# Side-chain swaps in a minibinder against a DUF3261 protein

The target is a DUF3261 domain-containing protein from Methylococcales.

Target sequence: MRIRILSAMFLLWLSGCALIQPEQVAAKPELMPIAQPLGPARRIVQQINAVWADRQESLLAVLELDAKHIAMAGLSNDGLSLFNLAYDGNTVVSDKSPLLPESLNPEFIISDLQLVYWPIAELQKKLPAGWRLEEVDKKRFLTIRGKKQVEVNYLSPDPVWPKAVELVNFQYNYRLNIKTISYDLIPE

Starting minibinder: DDDFLSLEEIQEKIRRAVRARLRERRRNGDDGDSEDERFDVLREVVQEYFDEFLPALRRKFFGR

Folding the sequences together gives this model.
């Protein structure tokens, strides 16, 4: 009889309940409400190093931003398209490589972009009750009901466009190291 | 009319150009396998294609 084997497998199944809870938290995003596009027409190229668990991925991000639109593309270091996304102030549209996790949501990407680069006052306009966004000592902190969710560290501050930024997300346990390679205004 | 390349077509041109430049750098004795070298090449190619790439991205999602 295989009762001893079933008992060991049954105990492993009971431990699986704890794994389900983190997945449920990840499936209900608590992210900054997406703000309107803003600012002058500009093109940005960034190298982004994303770190989560024991993984590290690097990509080149290409952005075109203006007062009405966000357009962004992510490419692997051999030129493979990882994602494309756009936002017009109303609708987020995207496509993404099947190489990316299903849980990677274009709203996360836009939320992180805005959390780093939008003026803090613009982001504060739509904060839900219990949310707090603060900027202290070249850091930006998002807390929800007193619990820190995101920390942004401006390693190379710049009033127009910070060149080196670290974003730490404590809710989903990832880190972004963002290095802006170029920032160019687009003539009208 | 289809005078404009699609986003997918432009991305494929970028990918091919990146691979070609990495092969050329390896032939010339550069370290074409380093991550820094790959990103340098990718950045150069993307900058050359900006005026095709970014409008194609907007056309795909926003129309003309």
């Amino acid at each position: 009889m295989r009762i001893r084997i079933l008992s060991a497998m049954f105990l492993l199944w009971l431990s699986g309940c704890a794994l389900i809870q983190p997945e449920q938290v990840a499936a209900k995003p608590e992210l900054m409400p997406i703000a309107q596009p803003l600012g002058p027409a500009r093109r940005i190229v960034q190298q982004i190093n994303a770190v989560w668990a024991d993984r590290q991925e690097s990509l080149l991000a290409v952005l075109e931003l203006d007062a009405k639109h966000i357009a962004m593309a992510g490419l692997s270091n051999d030129g493979l398209s990882l994602f494309n996304l756009a936002y017009d102030g109303n609708t987020v549209v995207s496509d993404k490589s099947p190489l990316l996790p299903e849980s990677l949501n274009p709203e996360f990407i836009i939320s992180d972009l805005q959390l780093v680069y939008w003026p803090i006052a613009e982001l504060q306009k739509k904060l839900p009750a219990g949310w707090r966004l603060e900027e202290v000592d070249k850091k930006r902190f998002l807390t929800i009901r007193g619990k820190k969710q995101v920390e942004v560290n401006y390693l190379s501050p710049d009033p127009v466009w910070p060149k080196a930024v670290e974003l730490v997300n404590f809710q989903y346990n990832y880190r972004l190291n963002i290095k802006t390679i170029s920032y160019d205004l687009i003539p009208e | 009319d289809d005078d404009f390349l699609s986003l997918e077509e432009i991305q494929e041109k970028i990918r091919r150009a990146v691979r070609a430049r990495l092969r050329e750098r390896r032939r010339n004795g550069d370290d074409g396998d380093s991550e820094d070298e790959r990103f340098d090449v990718l950045r150069e190619v993307v900058q050359e294609y900006f005026d095709e790439f970014l409008p194609a991205l907007r056309r795909k999602f926003f129309g003309r």

All structures and binding outcomes below were computed, and none was measured.

## Round 1

L42M replaced a leucine in the binder's second helix that lay against target L60, L75 and N77. Predicted affinity decreased. Methionine kept these neighbors and also reached target G79, so branched leucine may simply have fitted better than a longer, flexible chain.

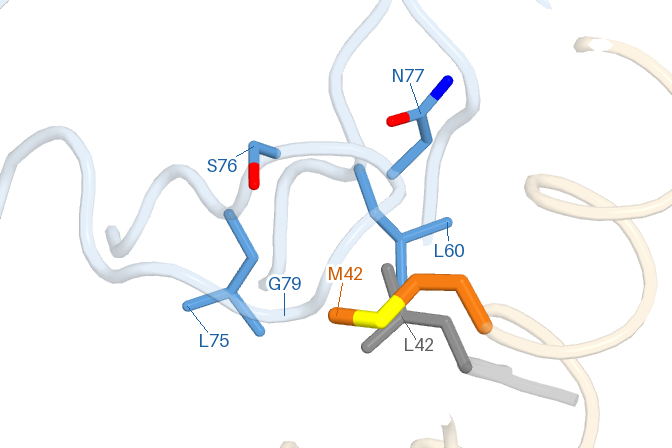
L42M near target L60, L75, N77 and G79, with the old side chain gray, the new one orange and target residues blue. The close-ups each come from a single predicted structure, whose polar contacts are dashed; only those that persist from model to model count as bonds in the text.

## Round 2

L42Y put an aromatic ring in place of the same leucine, beside target L60 and L75. The swap was predicted to be very harmful. No reliable binding arrangement emerged, perhaps because the site could not accommodate the ring.

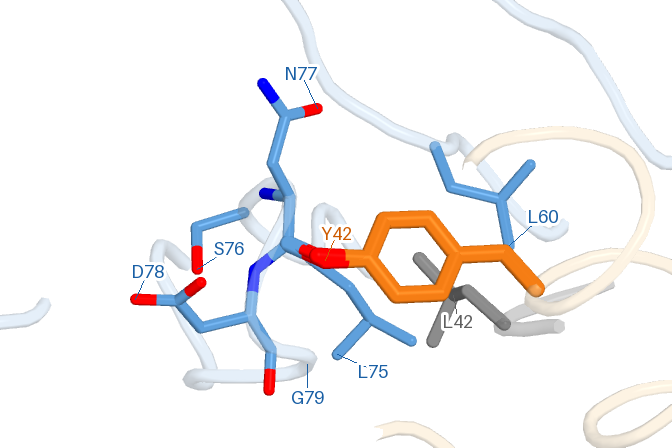
L42Y near target L60, L75 and N77.

## Round 3

R38H, L57T, R58K and F61L were combined. Binder R38 had touched target N77, L57 had met A71, M72 and N84, R58 had formed a salt bridge with E64, and F61 had covered N84–A86, V93 and S94. The variant was a poorer predicted binder. H38 and L61 kept their partners, but T57 only grazed target N84 and L85, and K58 lost the bridge. Either loss could have mattered, though neither was isolated.

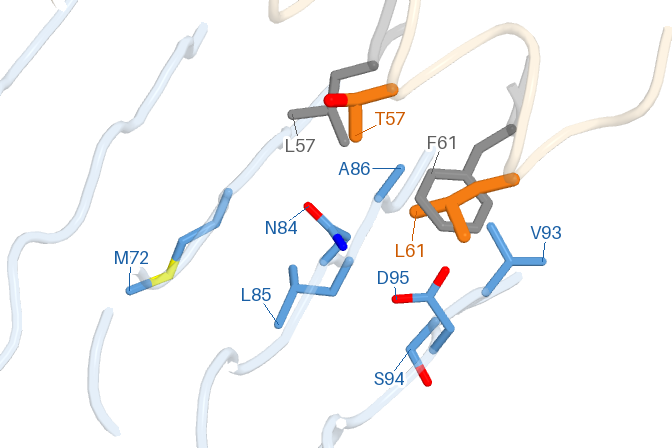
F61L and L57T near target M72, N84, A86 and V93.

## Round 4

K60I removed a second-helix lysine that formed a salt bridge with target D95. Predicted affinity decreased sharply. Isoleucine merely brushed target V93, which suggested that so little nonpolar contact could not replace the charge pair.

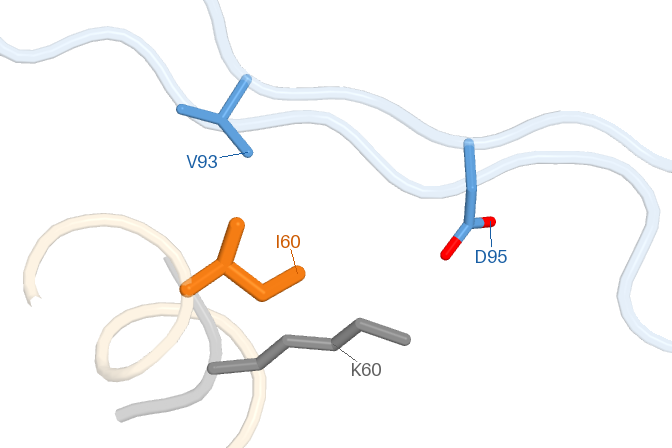
K60I near target V93 and D95.

## Round 5

L7G, F39V, D51E and F53P were made together. Binder L7 had touched target N84, F39 had spanned Q47, S58–L60 and N77, D51 had paired with R43, and F53 had covered V62, A73 and L75. The set was computed to be strongly unfavorable. The complex could not be modelled with confidence. Glycine and proline tend to destabilize helices, but no swap could be singled out.

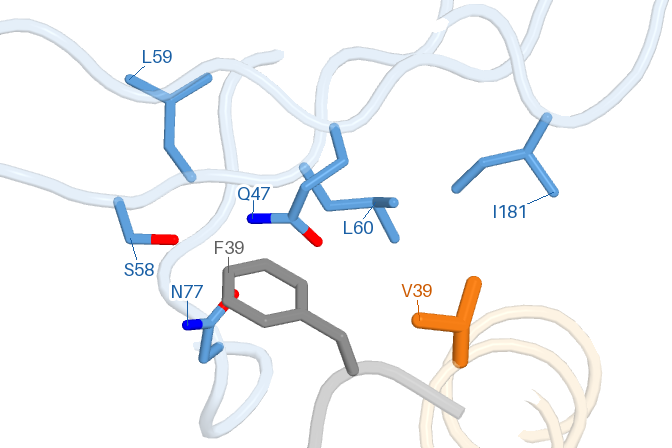
F39V near target Q47, S58, L60 and N77.

## Round 6

Q11M replaced a first-helix glutamine that hydrogen-bonded to target S81 and N84. It was predicted to impair binding. Methionine rested against target L75 and S81, apparently too little compensation for the lost hydrogen bonds.

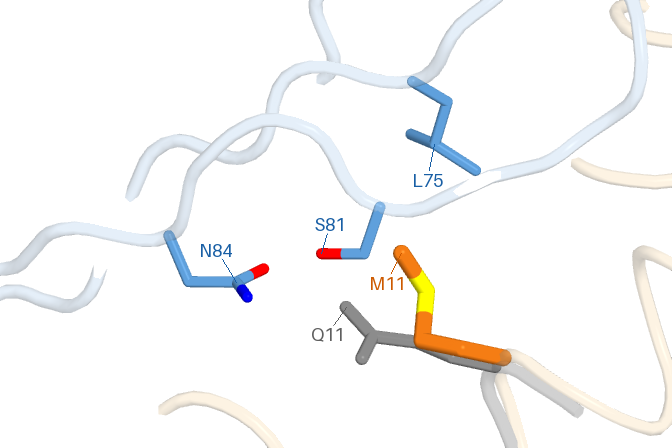
Q11M near target L75, S81 and N84.

## Round 7

L7K introduced a positive charge at the first-helix leucine touching target N84. The result was a much poorer predicted binder. Lysine still met N84, while binder F53 lost target L75 and binder R38 gained a salt bridge to target D78. These distant changes hinted that leucine had helped position the helices.

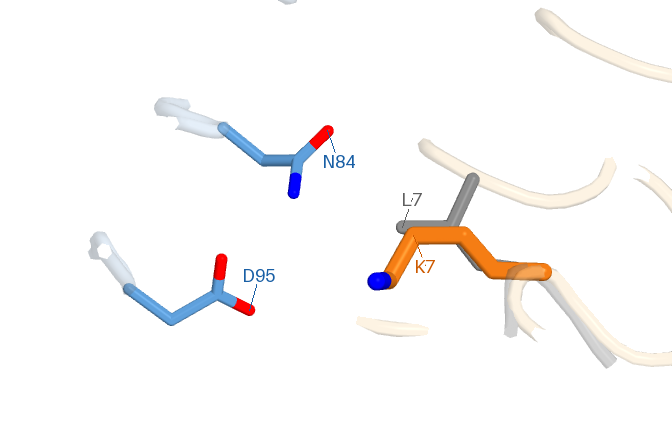
L7K near target N84 and D95.

## Round 8

V18A, F39Y, L57E and F61Y altered both helices. Binder V18 had touched target D78, F39 had lain across S58–L60, L57 had met A71 and M72, and F61 had covered A86 and V93. Predicted affinity decreased steeply. The binder's placement became uncertain. Adding polar groups at largely nonpolar contacts may have been costly, although the swaps were not separated.

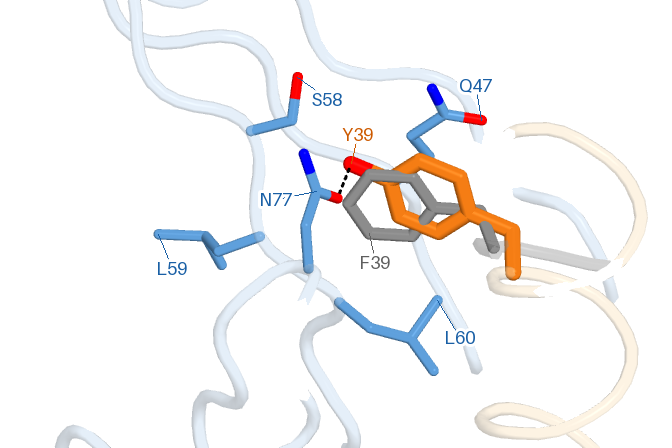
F39Y near target Q47, S58, L60 and N77.

## Round 9

L7D gave a negative charge to the binder position beside target N84. It was predicted to be severely harmful. No dependable model of the complex resulted. Since lysine had also fared badly, this position probably needed nonpolar character.

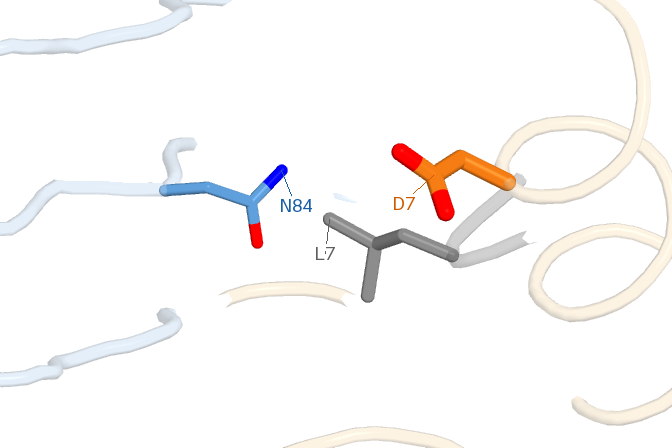
L7D near target N84.

## Round 10

I14F enlarged a first-helix residue that only skimmed target L75. The swap was computed to be unfavorable. Phenylalanine settled against L75, but binder F53 lost its own contact there, suggesting that the rings competed for space.

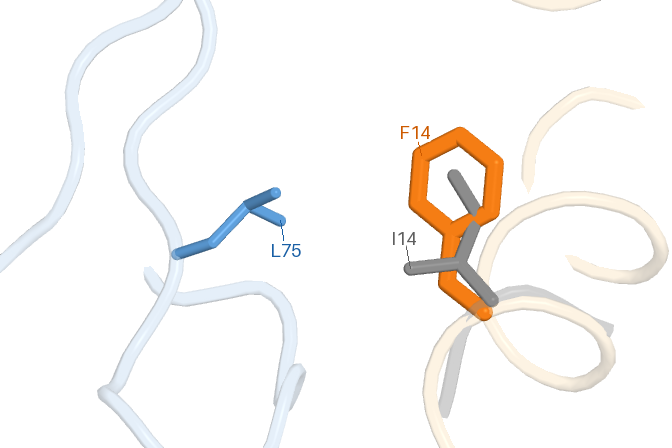
I14F near target L75.

## Round 11

V46S replaced a second-helix valine resting on target L60. Predicted affinity decreased. Serine made only glancing contact with target L60 and L75, while binder R38 and F39 lost target N77 and S58, respectively. A small polar group likely covered the leucines poorly.

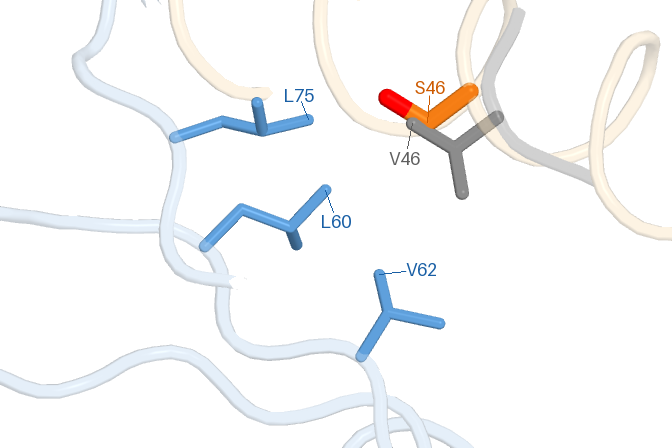
V46S near target L60, V62 and L75.

## Round 12

L54M replaced a second-helix leucine that met target R43, V62 and E64. It was predicted to improve binding, and the variant became the running best. Methionine kept V62 and E64 and traded R43 for A71, while binder L57 lost target M72. The unbranched chain may have followed the strand surface more closely.

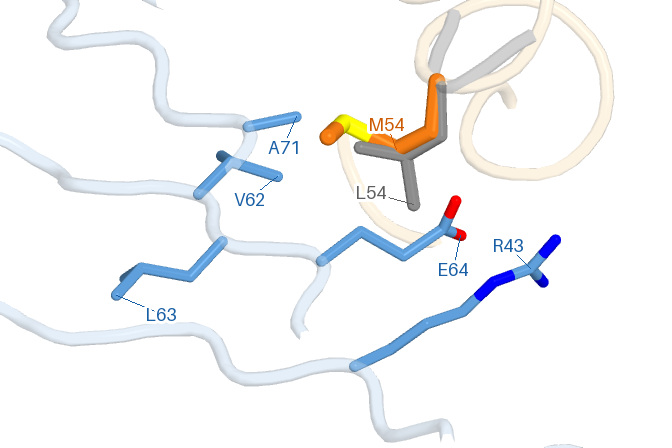
L54M near target R43, V62, E64 and A71.

## Round 13

G32A changed a binder loop residue with no lasting target contact. It was predicted to be harmless but offered no gain, and was not retained. Alanine likewise stayed clear of the target, which probably explained the indifference.

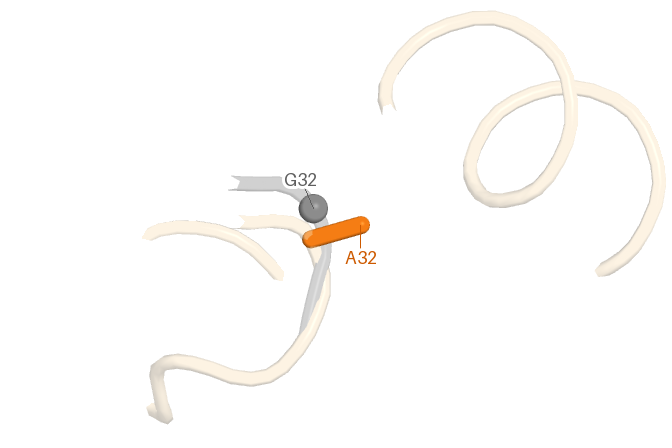
G32A, with no target residue close enough to draw.

## Round 14

R15H replaced a first-helix arginine lying against target loop residues G79 and L80. Predicted affinity was essentially unchanged, so the running best stood. Histidine kept both contacts and hydrogen-bonded to the backbone of target D78, and binder R64 gained a hydrogen bond to target H69. The contacts did not explain the absence of a gain.

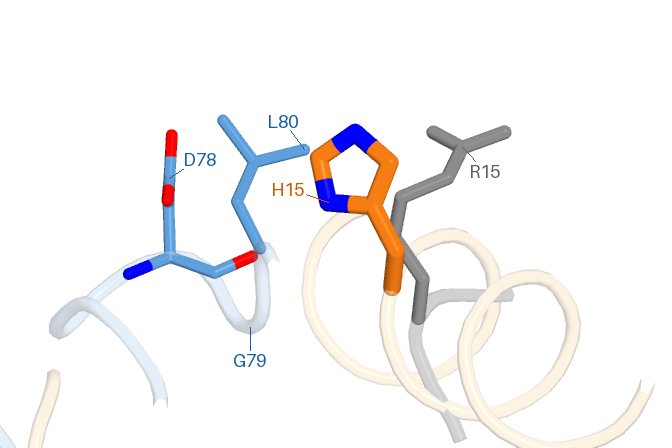
R15H near target D78, G79 and L80.

## Round 15

R15H was combined with F39M, R43I and F62L. Binder R15 had touched target G79 and L80, F39 had spanned Q47, S58–L60 and N77, R43 had met I181, and F62 had covered H69 and A86–D88. The variant was a better predicted binder, and all four swaps entered the running best.

H15 again bonded to the target D78 backbone, M39 kept the old partners, I43 added target L60, and L62 retained only H69 and A86. Isoleucine plausibly suited the nonpolar L60 and I181. R15H alone had been neutral, but the gain could not be assigned to any one swap.

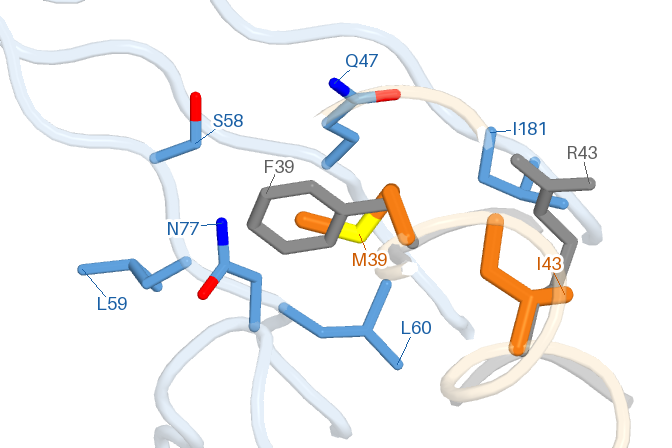
F39M and R43I near target Q47, L60, N77 and I181.

## Round 16

Q11F replaced the glutamine that hydrogen-bonded to target S81 and N84. It was predicted to be harmful. The ring lay against target L75, S81 and N84 without those bonds. As with methionine, nonpolar contact seemed a poor substitute for them.

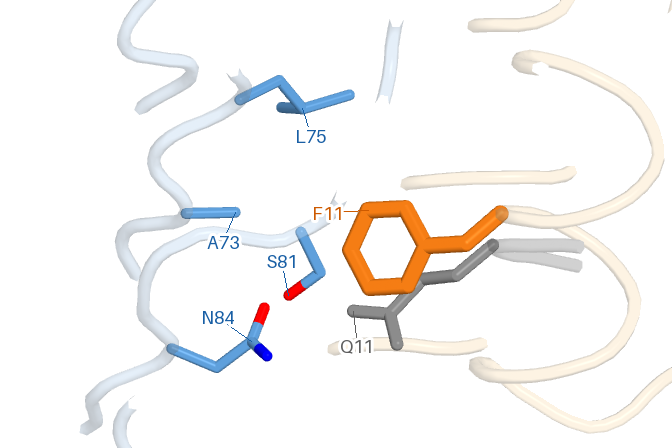
Q11F near target L75, S81 and N84.

## Round 17

F50A removed a second-helix ring that rested on target R43, V45 and V62. Predicted affinity increased, and the swap joined the running best. Alanine touched only target R43, and binder M39 lost target N77. The contacts did not account for the gain, although relief of crowding or alanine's preference for helices could have contributed.

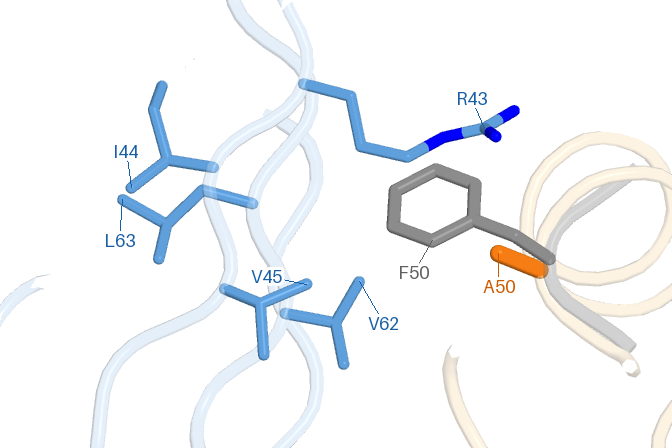
F50A near target R43, V45 and V62.

## Final design and target preferences

The best design carried R15H, F39M, R43I, F50A, L54M and F62L. It was a much better predicted binder than the start, with a confidently modelled interface.

Final sequence: DDDFLSLEEIQEKIHRAVRARLRERRRNGDDGDSEDERMDVLIEVVQEYADEFMPALRRKFLGR

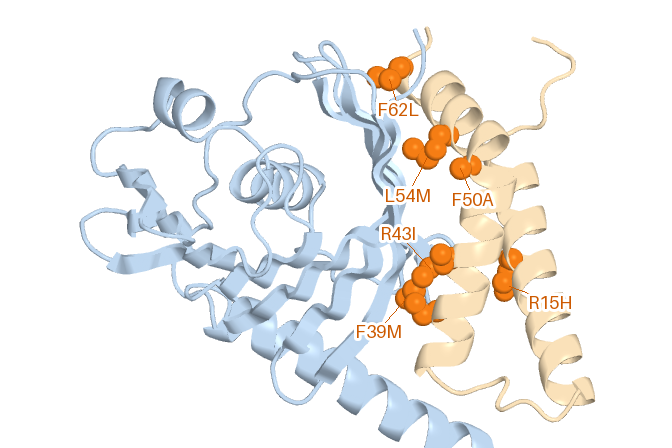
The final complex, with the target pale blue, the binder pale orange and side chains that differ from the start as orange spheres.

The predictions favored nonpolar side chains of moderate size along the binder's second helix, facing the target's strands: leucine at 42 and valine at 46 against target L60, and methionine at 54 against V62 and A71. Position 50 did better with alanine than phenylalanine. Binder M39, I43, F53, L57, F61 and L62 completed this face, although none was tested alone.

Among polar contacts, the predictions favored binder Q11 for hydrogen bonds to target S81 and N84, and binder K60 for pairing with D95. Salt bridges from binder R38, D51 and R58 to target D78, R43 and E64, respectively, were also present, with unproven individual value. On the first helix, position 7 preferred leucine and position 15 accepted arginine or histidine.

The predictions argued against either charge at binder position 7, added bulk at 14 or 42, serine at 46, and trading the polar contacts of 11 or 60 for nonpolar ones.